# Mutating a helical minibinder against an Aeromonas lysozyme inhibitor domain protein

The target is a C-type lysozyme inhibitor domain-containing protein from Aeromonas, and the sequence used here may represent just one of its domains.

Target sequence: MNKAYMMAAGALTLGLLAGCNQGNTLSVTGGEPVSYQCEQGKRVQVRYFSLSDDSLNFIKLSLPDGKDYTLPQAISASGARYTDEHEAVWWNKGNEGFVELRDQDGEWQTAYDNCKQQ

The site is a stretch of β-strands and neighbouring loops, where exposed hydrophobic side chains lie among polar and charged ones. The binder, a 91-residue minibinder, meets it with two helices.

Starting binder sequence: SRRRRRIIKELLKEIKELEEILREIQKIIQKLFDQLAEMAEQAGQQNQQQQQQQQEIEQIIILSIKILMEYQQELKEAIEFLKEIIAELAQ

The two are predicted to dock like this:
Amino acid sequence: MNKAYMMAAGALTLGLLAGCNQGNTLSVTGGEPVSYQCEQGKRVQVRYFSLSDDSLNFIKLSLPDGKDYTLPQAISASGARYTDEHEAVWWNKGNEGFVELRDQDGEWQTAYDNCKQQ
Amino acid sequence: SRRRRRIIKELLKEIKELEEILREIQKIIQKLFDQLAEMAEQAGQQNQQQQQQQQEIEQIIILSIKILMEYQQELKEAIEFLKEIIAELAQ
């Protein structure tokens, strides 16, 4: 019981000390819109962002209904997967991708399929 | 056994508490990423003094994201450890 709390508390303290080296200023790069044409006449737009040292990667996904999602990159066996782990996923490989959204029952469904870069 | 079931119940409660903390941390991380993206989109429209101030704010946001993501990973690992203990007790 107490072991999990002790490990979490100790790891938090060590994590705070790790970020002290600032030799060069980091900046966010990217942000150019990339348009994709998907099945059934659907379209999505993705802006890809990276830190200048590539240590963080994330996107802004814009859907036709006006919803925007900011999705950090997550681990993927193939291609690049971007997700908030709760509402949306953008999967990208080369010039292709797809969008998954969570439905009313909490299940992931492909909402925009076979998206191809324009 | 009754003792084993009680221990499992206590571990499940602990997992639920950690999952609530994870959800709050994820909300904060999401807002920080949103702010970072918005600031990056605005960078070309600012004078030199505004760019330097924005750069300082961006560095604080980036550091905050990295610290919170490390903590988030640690919490996920703690939850997985507790689930493994529950699985062993349930055998």
């Amino acid at each position: 019981m107490n072991k999990a709390y002790m490990m979490a508390a100790g790891a938090l303290t060590l994590g705070l000390l790790a970020g002290c080296n600032q030799g060069n200023t980091l900046s966010v790069t990217g942000g150019e819109p990339v348009s994709y044409q998907c099945e059934q006449g659907k379209r999505v737009q993705v802006r890809y962002f990276s830190l200048s040292d590539d240590s963080l990667n994330f996107i802004k996904l814009s859907l036709p209904d006006g919803k925007d999602y900011t999705l950090p990159q997550a681990i993927s066996a193939s291609g690049a997967r971007y997700t908030d782990e709760h509402e949306a996923v953008w999967w990208n490989k080369g010039n292709e991708g797809f969008v998954e959204l969570r439905d009313q029952d909490g299940e992931w469904q492909t909402a925009y399929d076979n998206c191809k870069q324009q | 056994s009754r003792r084993r079931r009680r221990i499992i119940k206590e571990l499940l409660k602990e997992i639920k508490e950690l999952e609530e903390i994870l959800r709050e941390i994820q909300k904060i991380i999401q807002k920080l990423f949103d702010q970072l993206a918005e600031m990056a989109e605005q960078a070309g429209q600012q004078n030199q003094q505004q760019q330097q101030q924005q750069q300082e704010i961006e560095q604080i946001i980036i550091l905050s994201i990295k610290i919170l993501m490390e903590y988030q990973q640690e919490l996920k690992e703690a939850i997985e450890f507790l689930k493994e203990i529950i699985a062993e007790l349930a055998q």

At the outset, the binder's first helix lies across the target's Val28, Phe49, Phe58 and Pro72, with polar contacts to Arg47, Lys60 and Thr70. Its second helix meets the target's Thr25, Leu26, Leu51, Ser55 and Leu56.

All structures and binding outcomes here are computer predictions, not measurements. Each round mutates the baseline, meaning the best design so far, and is compared with it.

## Round 1: glutamate 14 to glutamine

With glutamine replacing the binder's glutamate 14, predicted affinity holds steady. Glu14, in the first helix, rests against the target's Met1. The neutral amide finds no lasting partner, and the pose shifts. The contact with the target's N-terminus seems to be worth little, and the starting design remains the baseline.

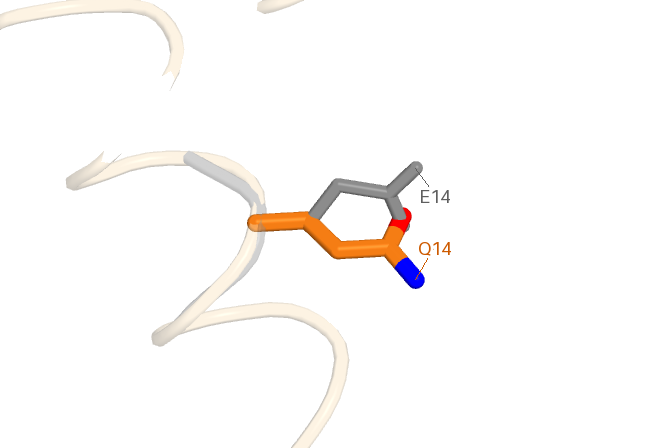
Glutamate 14 to glutamine, with no target residue near enough to draw; in the close-ups, old side chains are gray, new ones orange and target residues blue. Dashes in these pictures mark polar contacts in a single prediction; a bond that most other predictions lack is treated as absent in the text.

## Round 2: lysine 66 to methionine

Following the mutation of lysine 66 to methionine, the binder is predicted to bind more weakly. From the second helix, Lys66 hydrogen-bonds to the target's Ser55 and lays its chain against Leu56. Methionine offers similar reach but lacks the amino group, so losing the hydrogen bond is a plausible cause. The variant cannot be placed reliably on the target, and lysine stays.

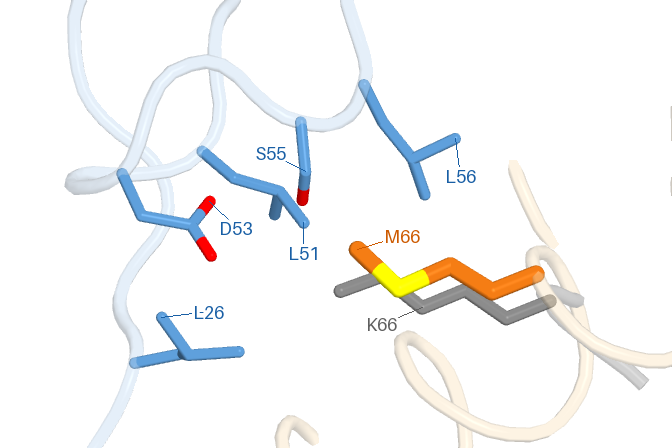
Lysine 66 to methionine, overlaid on the earlier pose near the target's Ser55 and Leu56.

## Round 3: leucine 36 to valine

Judged against the baseline, the leucine 36 to valine variant has a far looser predicted hold. Leu36 reaches from the first helix to the target's Val28 and Phe58. Valine is just as nonpolar, but it is shorter, and its β-branch sits less comfortably in a helix. Either could spoil the fit, though the variant gives no trustworthy pose to check. Leucine is retained.

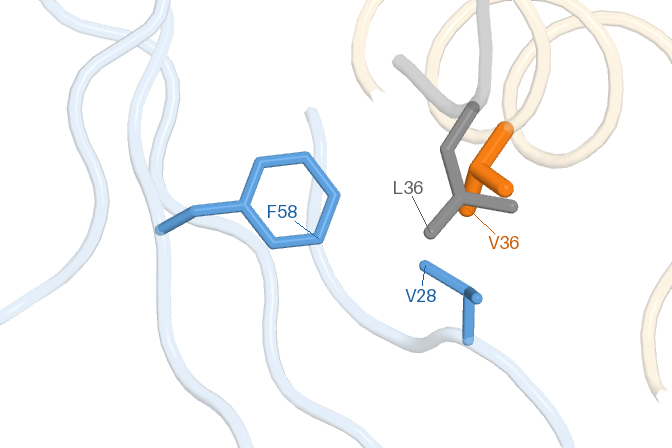
Leucine 36 to valine, with the target's Val28 and Phe58.

## Round 4: glutamate 14 to aspartate

If glutamate 14 were changed to aspartate, predicted binding would be essentially untouched. The charge survives on a shorter side chain, the contact with the target's Met1 disappears, and the pose moves. As with glutamine, that contact looks dispensable, and the baseline stands.

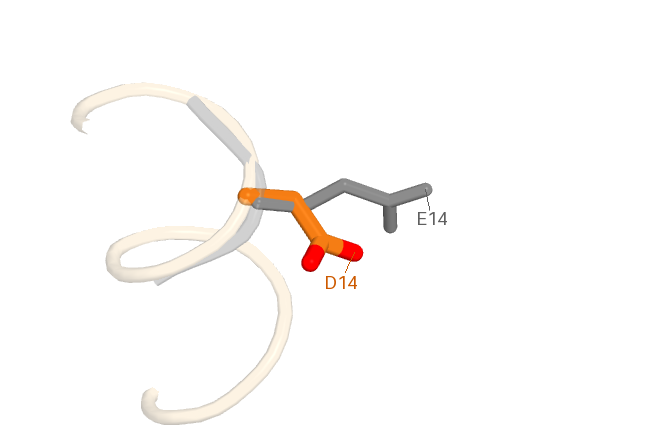
Glutamate 14 to aspartate, with no target residue within drawing range.

## Round 5: glutamate 70 to aspartate

After glutamate 70 becomes aspartate, the modelled interface is about as stable as before. Neither acid makes a persistent target contact from this position on the second helix, so shortening it presumably disturbs nothing useful. The mutation is not kept.

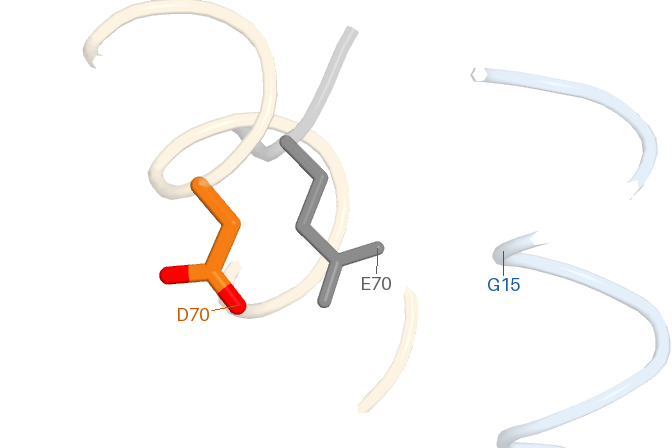
Glutamate 70 to aspartate, near the target's Gly15.

## Round 6: glutamate 74 to glutamine

With glutamate 74 mutated to glutamine, computed affinity stays about level. The pose shifts, but this second-helix residue has no regular partner on the target in either form. Its charge appears to matter little, and the baseline is unchanged.

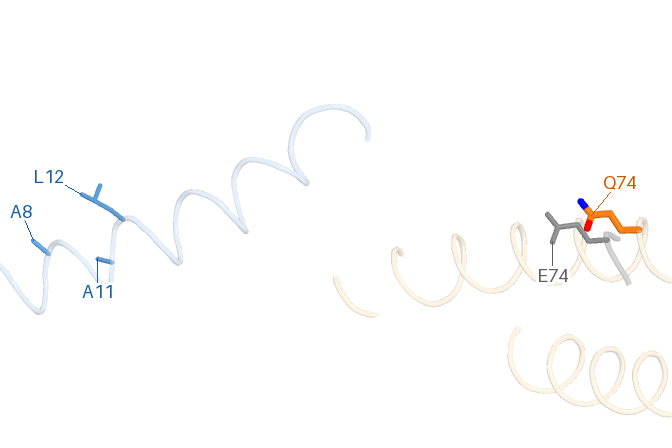
Glutamate 74 to glutamine, near the target's Ala8, Ala11 and Leu12.

## Round 7: phenylalanine 33 to glycine

Following the change of phenylalanine 33 to glycine, the binder is expected to bind far more weakly. The ring of Phe33, on the first helix, sits against the target's Phe58 and Pro72, both good partners for an aromatic group. Glycine probably leaves that surface uncovered while also loosening the helix. No convincing pose emerges, and phenylalanine stays.

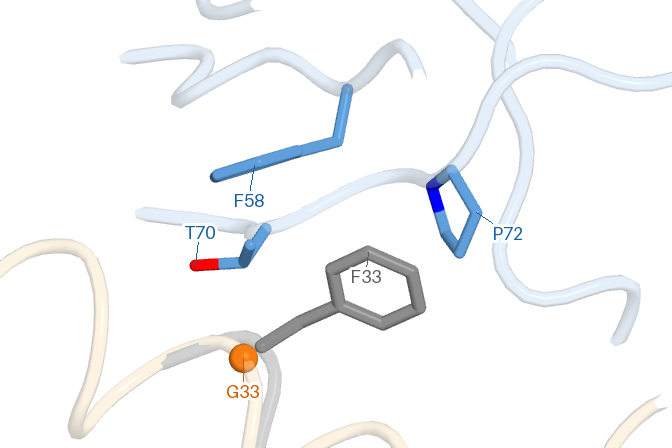
Phenylalanine 33 to glycine, overlaid on the earlier pose beside the target's Phe58, Thr70 and Pro72.

## Round 8: lysine 66 to glycine

Compared with the baseline, the lysine 66 to glycine variant's predicted grip is much looser. Its placement is uncertain, but glycine can supply neither the hydrogen bond to the target's Ser55 nor the packing against Leu56. The penalty exceeds methionine's, which suggests that lysine's hydrocarbon chain, or its support of the helix, counts alongside its polar tip. The mutation is dropped.

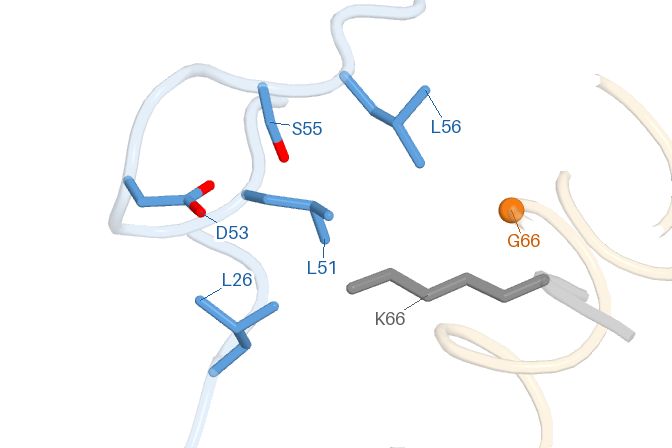
Lysine 66 to glycine, with the target's Leu26, Leu51, Asp53, Ser55 and Leu56.

## Round 9: phenylalanine 33 to lysine and glutamate 41 to aspartate

If phenylalanine 33 became lysine and glutamate 41 became aspartate, binding would be severely compromised, according to the prediction. Lysine brings a charge to the position facing the target's nonpolar Phe58 and Pro72. Further along the first helix, Glu41 forms salt bridges with the target's Arg47 and Lys60, which aspartate may be too short to keep. The variant has no dependable pose, and the blame cannot be divided between the mutations. Neither is kept.

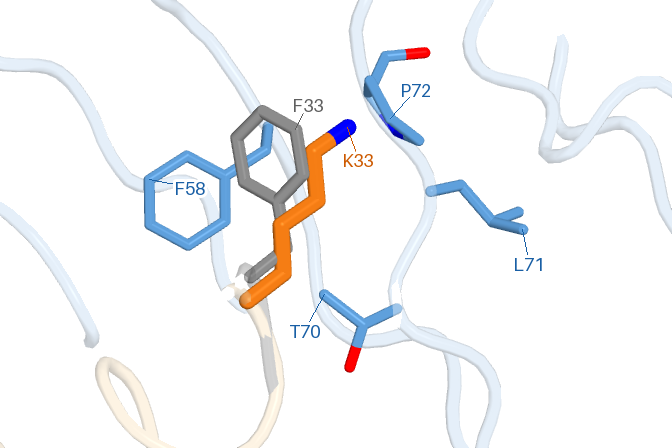
Phenylalanine 33 to lysine, overlaid on the earlier pose beside the target's Phe58, Thr70, Leu71 and Pro72.

## Round 10: glutamate 14 to phenylalanine

After mutation of glutamate 14 to phenylalanine, the predicted interface is roughly as stable as the baseline's. The ring makes no lasting contact with the target's Met1 or anything else. The pose shifts, and the binder's Leu36 slips off the target's Val28 without evident cost. Position 14 has now tolerated an amide, a shorter acid and an aromatic ring, so it probably contributes little. Glutamate remains.

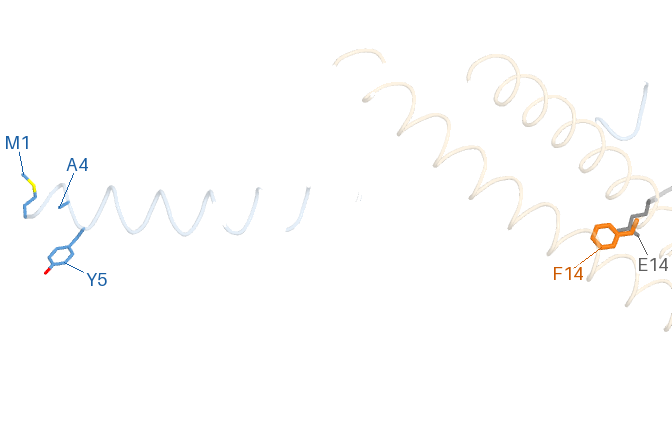
Glutamate 14 to phenylalanine, near the target's Met1, Ala4 and Tyr5.

## Round 11: tyrosine 71 to phenylalanine and glutamate 74 to glutamine

With tyrosine 71 changed to phenylalanine and glutamate 74 to glutamine, predicted affinity is about the same. Tyr71, on the second helix, has no consistent target contact, whereas Phe71 meets the target's Ala4 in a shifted pose. Position 74 remains unengaged. Touching a small side chain near the target's N-terminus apparently adds little, and the pair is not adopted.

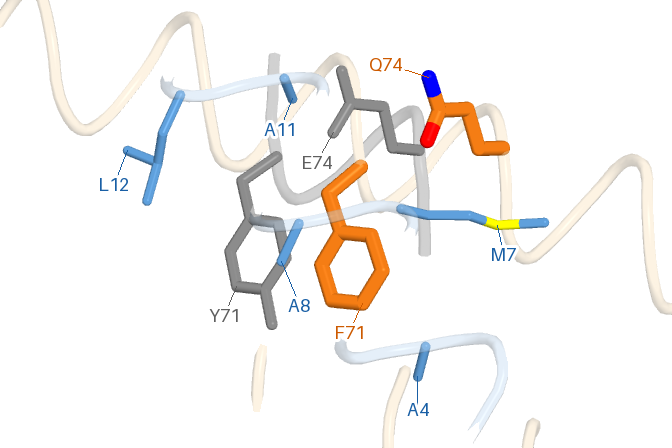
Tyrosine 71 to phenylalanine and glutamate 74 to glutamine, near the target's Ala4, Met7, Ala8, Ala11 and Leu12.

## Round 12: glutamine 55 to asparagine

Following the swap of glutamine 55 to asparagine, the binder is predicted to bind about as strongly as before. Gln55, on the second helix, leans on the target's Thr25. The shorter amide loses that contact and the pose moves, which suggests an expendable interaction at the rim. The baseline stays.

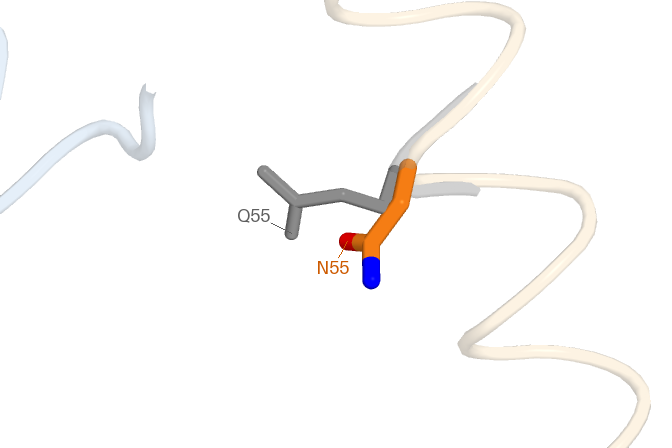
Glutamine 55 to asparagine, with no target residue close enough to show.

## Round 13: tyrosine 71 to glutamine

Set against the baseline, the tyrosine 71 to glutamine variant's computed hold is neither firmer nor looser. Where tyrosine has no stable partner, glutamine just grazes the target's Thr13. The binder's Gln55 also lets go of the target's Thr25, again at no apparent cost. Binding does not seem to need a ring at position 71, and the mutation is set aside.

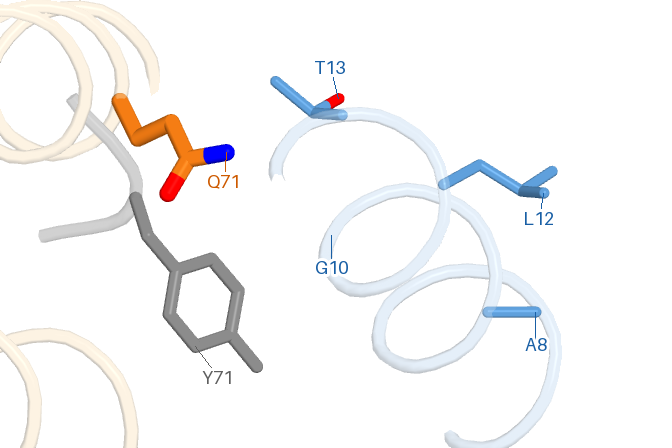
Tyrosine 71 to glutamine, near the target's Ala8, Gly10, Leu12 and Thr13.

## Round 14: glutamine 30 to asparagine

If glutamine 30 were changed to asparagine, predicted binding would improve. Gln30, on the first helix, hydrogen-bonds to the backbone of the target's Thr70. Asn30 instead bonds to the backbone of the target's Asp84 and nestles against that loop residue. The pose shifts, bringing the binder's Gln26 onto the target's Glu85 and extending Phe33's contacts to the target's Leu56.

The shorter amide seems to suit a seating that engages both another loop and more hydrophobic surface, so the gain may reach beyond the new hydrogen bond. This variant becomes the baseline.

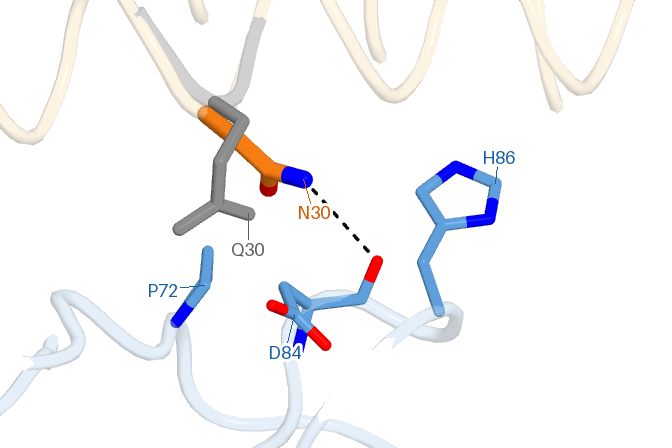
Glutamine 30 to asparagine, with the target's Pro72, Asp84 and His86.

## Round 15: phenylalanine 33 to leucine

After phenylalanine 33 is mutated to leucine, the modelled interface is about as stable as the Asn30 baseline's. Leucine keeps the target's Phe58 and Pro72 but no longer reaches Leu56. As the pose shifts, the binder's Asn30 loses its hydrogen bond and packing with the target's Asp84, while Gln26 moves from the target's Glu85 to Asp84. A smaller hydrophobic side chain apparently suffices here, though the contacts do not show why those losses cost so little. Phenylalanine is kept.

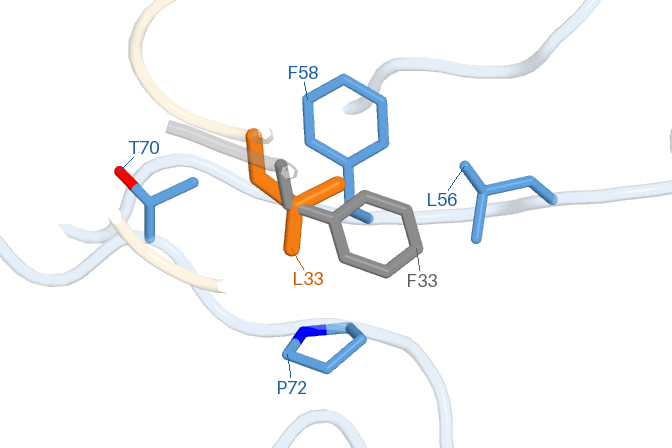
Phenylalanine 33 to leucine, with the target's Leu56, Phe58, Thr70 and Pro72.

## Round 16: alanine 40 to histidine

With alanine 40 replaced by histidine, predicted affinity rises. Ala40, on the first helix, touches the target's Val28 and Phe49. Histidine preserves those contacts, extends to Thr29, and hydrogen-bonds to the backbone of Val28 and Gly30. An imidazole offers both a flat packing face and polar nitrogens, which plausibly suits a spot where hydrophobic side chains adjoin accessible loop backbone. His40 joins Asn30 in the baseline.

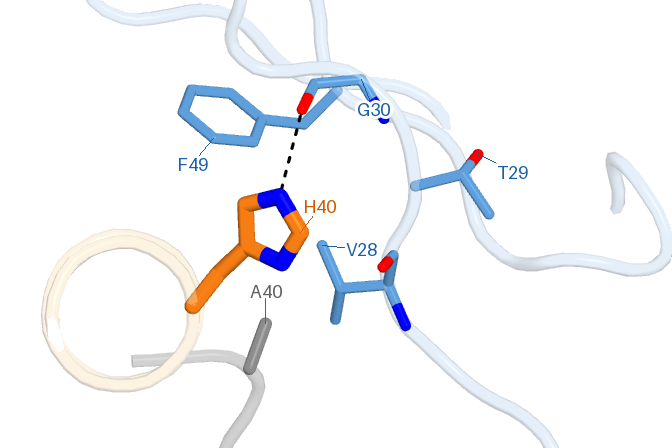
Alanine 40 to histidine, with the target's Val28, Thr29, Gly30 and Phe49.

## Round 17: lysine 27 to histidine and glutamine 72 to arginine

Following mutation of lysine 27 to histidine and glutamine 72 to arginine, the binder is predicted to bind more strongly. Lys27, on the first helix, only brushes the target's His86, and His27 has no persistent contact. Position 72, on the second helix, has none before or after. The pose shifts, but the contacts do not explain the gain, and neither mutation can be credited alone. Both enter the baseline.

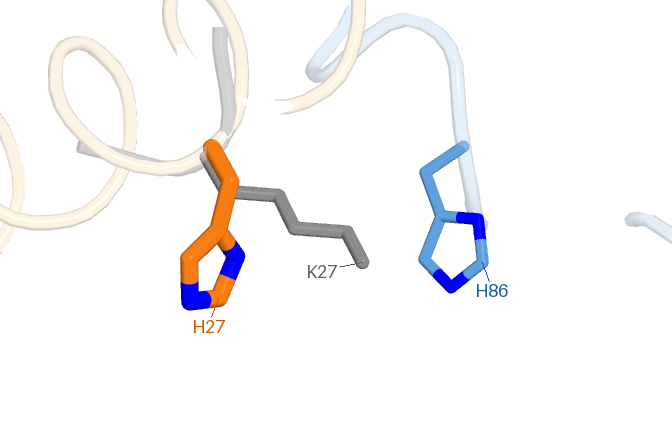
Lysine 27 to histidine, near the target's His86.

## Round 18: phenylalanine 33 to leucine, with His27, His40 and Arg72 present

Judged against this baseline, the phenylalanine 33 to leucine variant's predicted hold is far looser. Leucine still touches the target's Leu56, Phe58 and Pro72, as phenylalanine does. Elsewhere, though, the binder's Asn30 loses its hydrogen bond and packing with the target's Asp84, and Gln26 leaves the target's Glu85.

The same mutation is tolerated in round 15, where Asn30 also lets go but Gln26 finds another partner. The larger ring may help seat the helix against that loop, yet the contacts only partly account for the different outcomes. A substitution that looks neutral in one background can be costly in another, and phenylalanine stays.

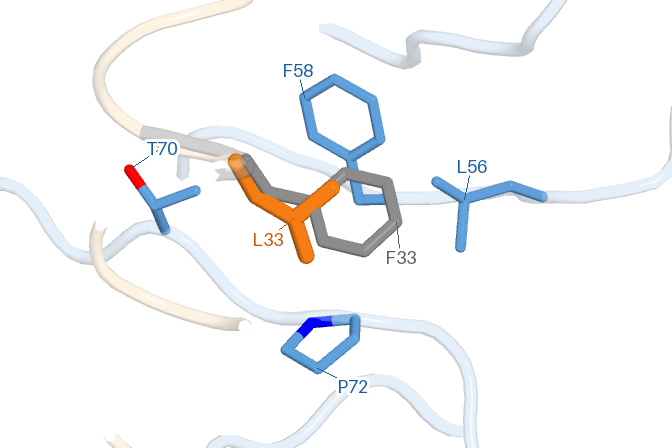
Phenylalanine 33 to leucine, with the target's Leu56, Phe58, Thr70 and Pro72.

## The best design and what this target favors

The best design is the round 17 variant, which carries His27, Asn30, His40 and Arg72. It has a confidently modelled interface and is predicted to bind far better than the starting design.

Final binder sequence: SRRRRRIIKELLKEIKELEEILREIQHIINKLFDQLAEMHEQAGQQNQQQQQQQQEIEQIIILSIKILMEYRQELKEAIEFLKEIIAELAQ

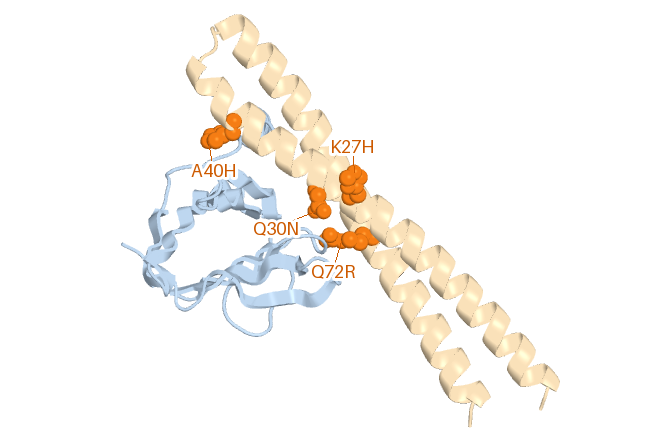
The whole final complex, with the target in pale blue, the binder in pale orange and the side chains that differ from the start as orange spheres.

The predictions favor a well-filled hydrophobic centre on the binder's first helix. Phenylalanine at 33 covers the target's Leu56, Phe58 and Pro72, and leucine at 36 reaches Val28 and Phe58. Around that centre, they favor polar side chains that can engage the target's backbone: asparagine at 30 for Asp84, and histidine at 40 for Val28 and Gly30. On the second helix, they favor lysine at 66, long enough to lie along the target's Leu56 and able to hydrogen-bond to Ser55.

Other contacts complete the modelled interface, although none is tested in isolation. The binder's Asp34 hydrogen-bonds to the target's Thr70, Glu41 pairs with Arg47, and Gln59 bonds to the backbone of Leu26. The binder's Ala37, Ile62, Ile65 and Met69 add nonpolar packing. His27 and Arg72 are favored as a pair, for reasons that remain unclear.

The substitutions tried at binder positions 14, 55, 70, 71 and 74 make little predicted difference, and contacts near the target's N-terminus bring no evident reward. What the predictions advise against is shrinking the hydrophobic side chains at 33 and 36, or stripping position 66 of its polar tip or its length.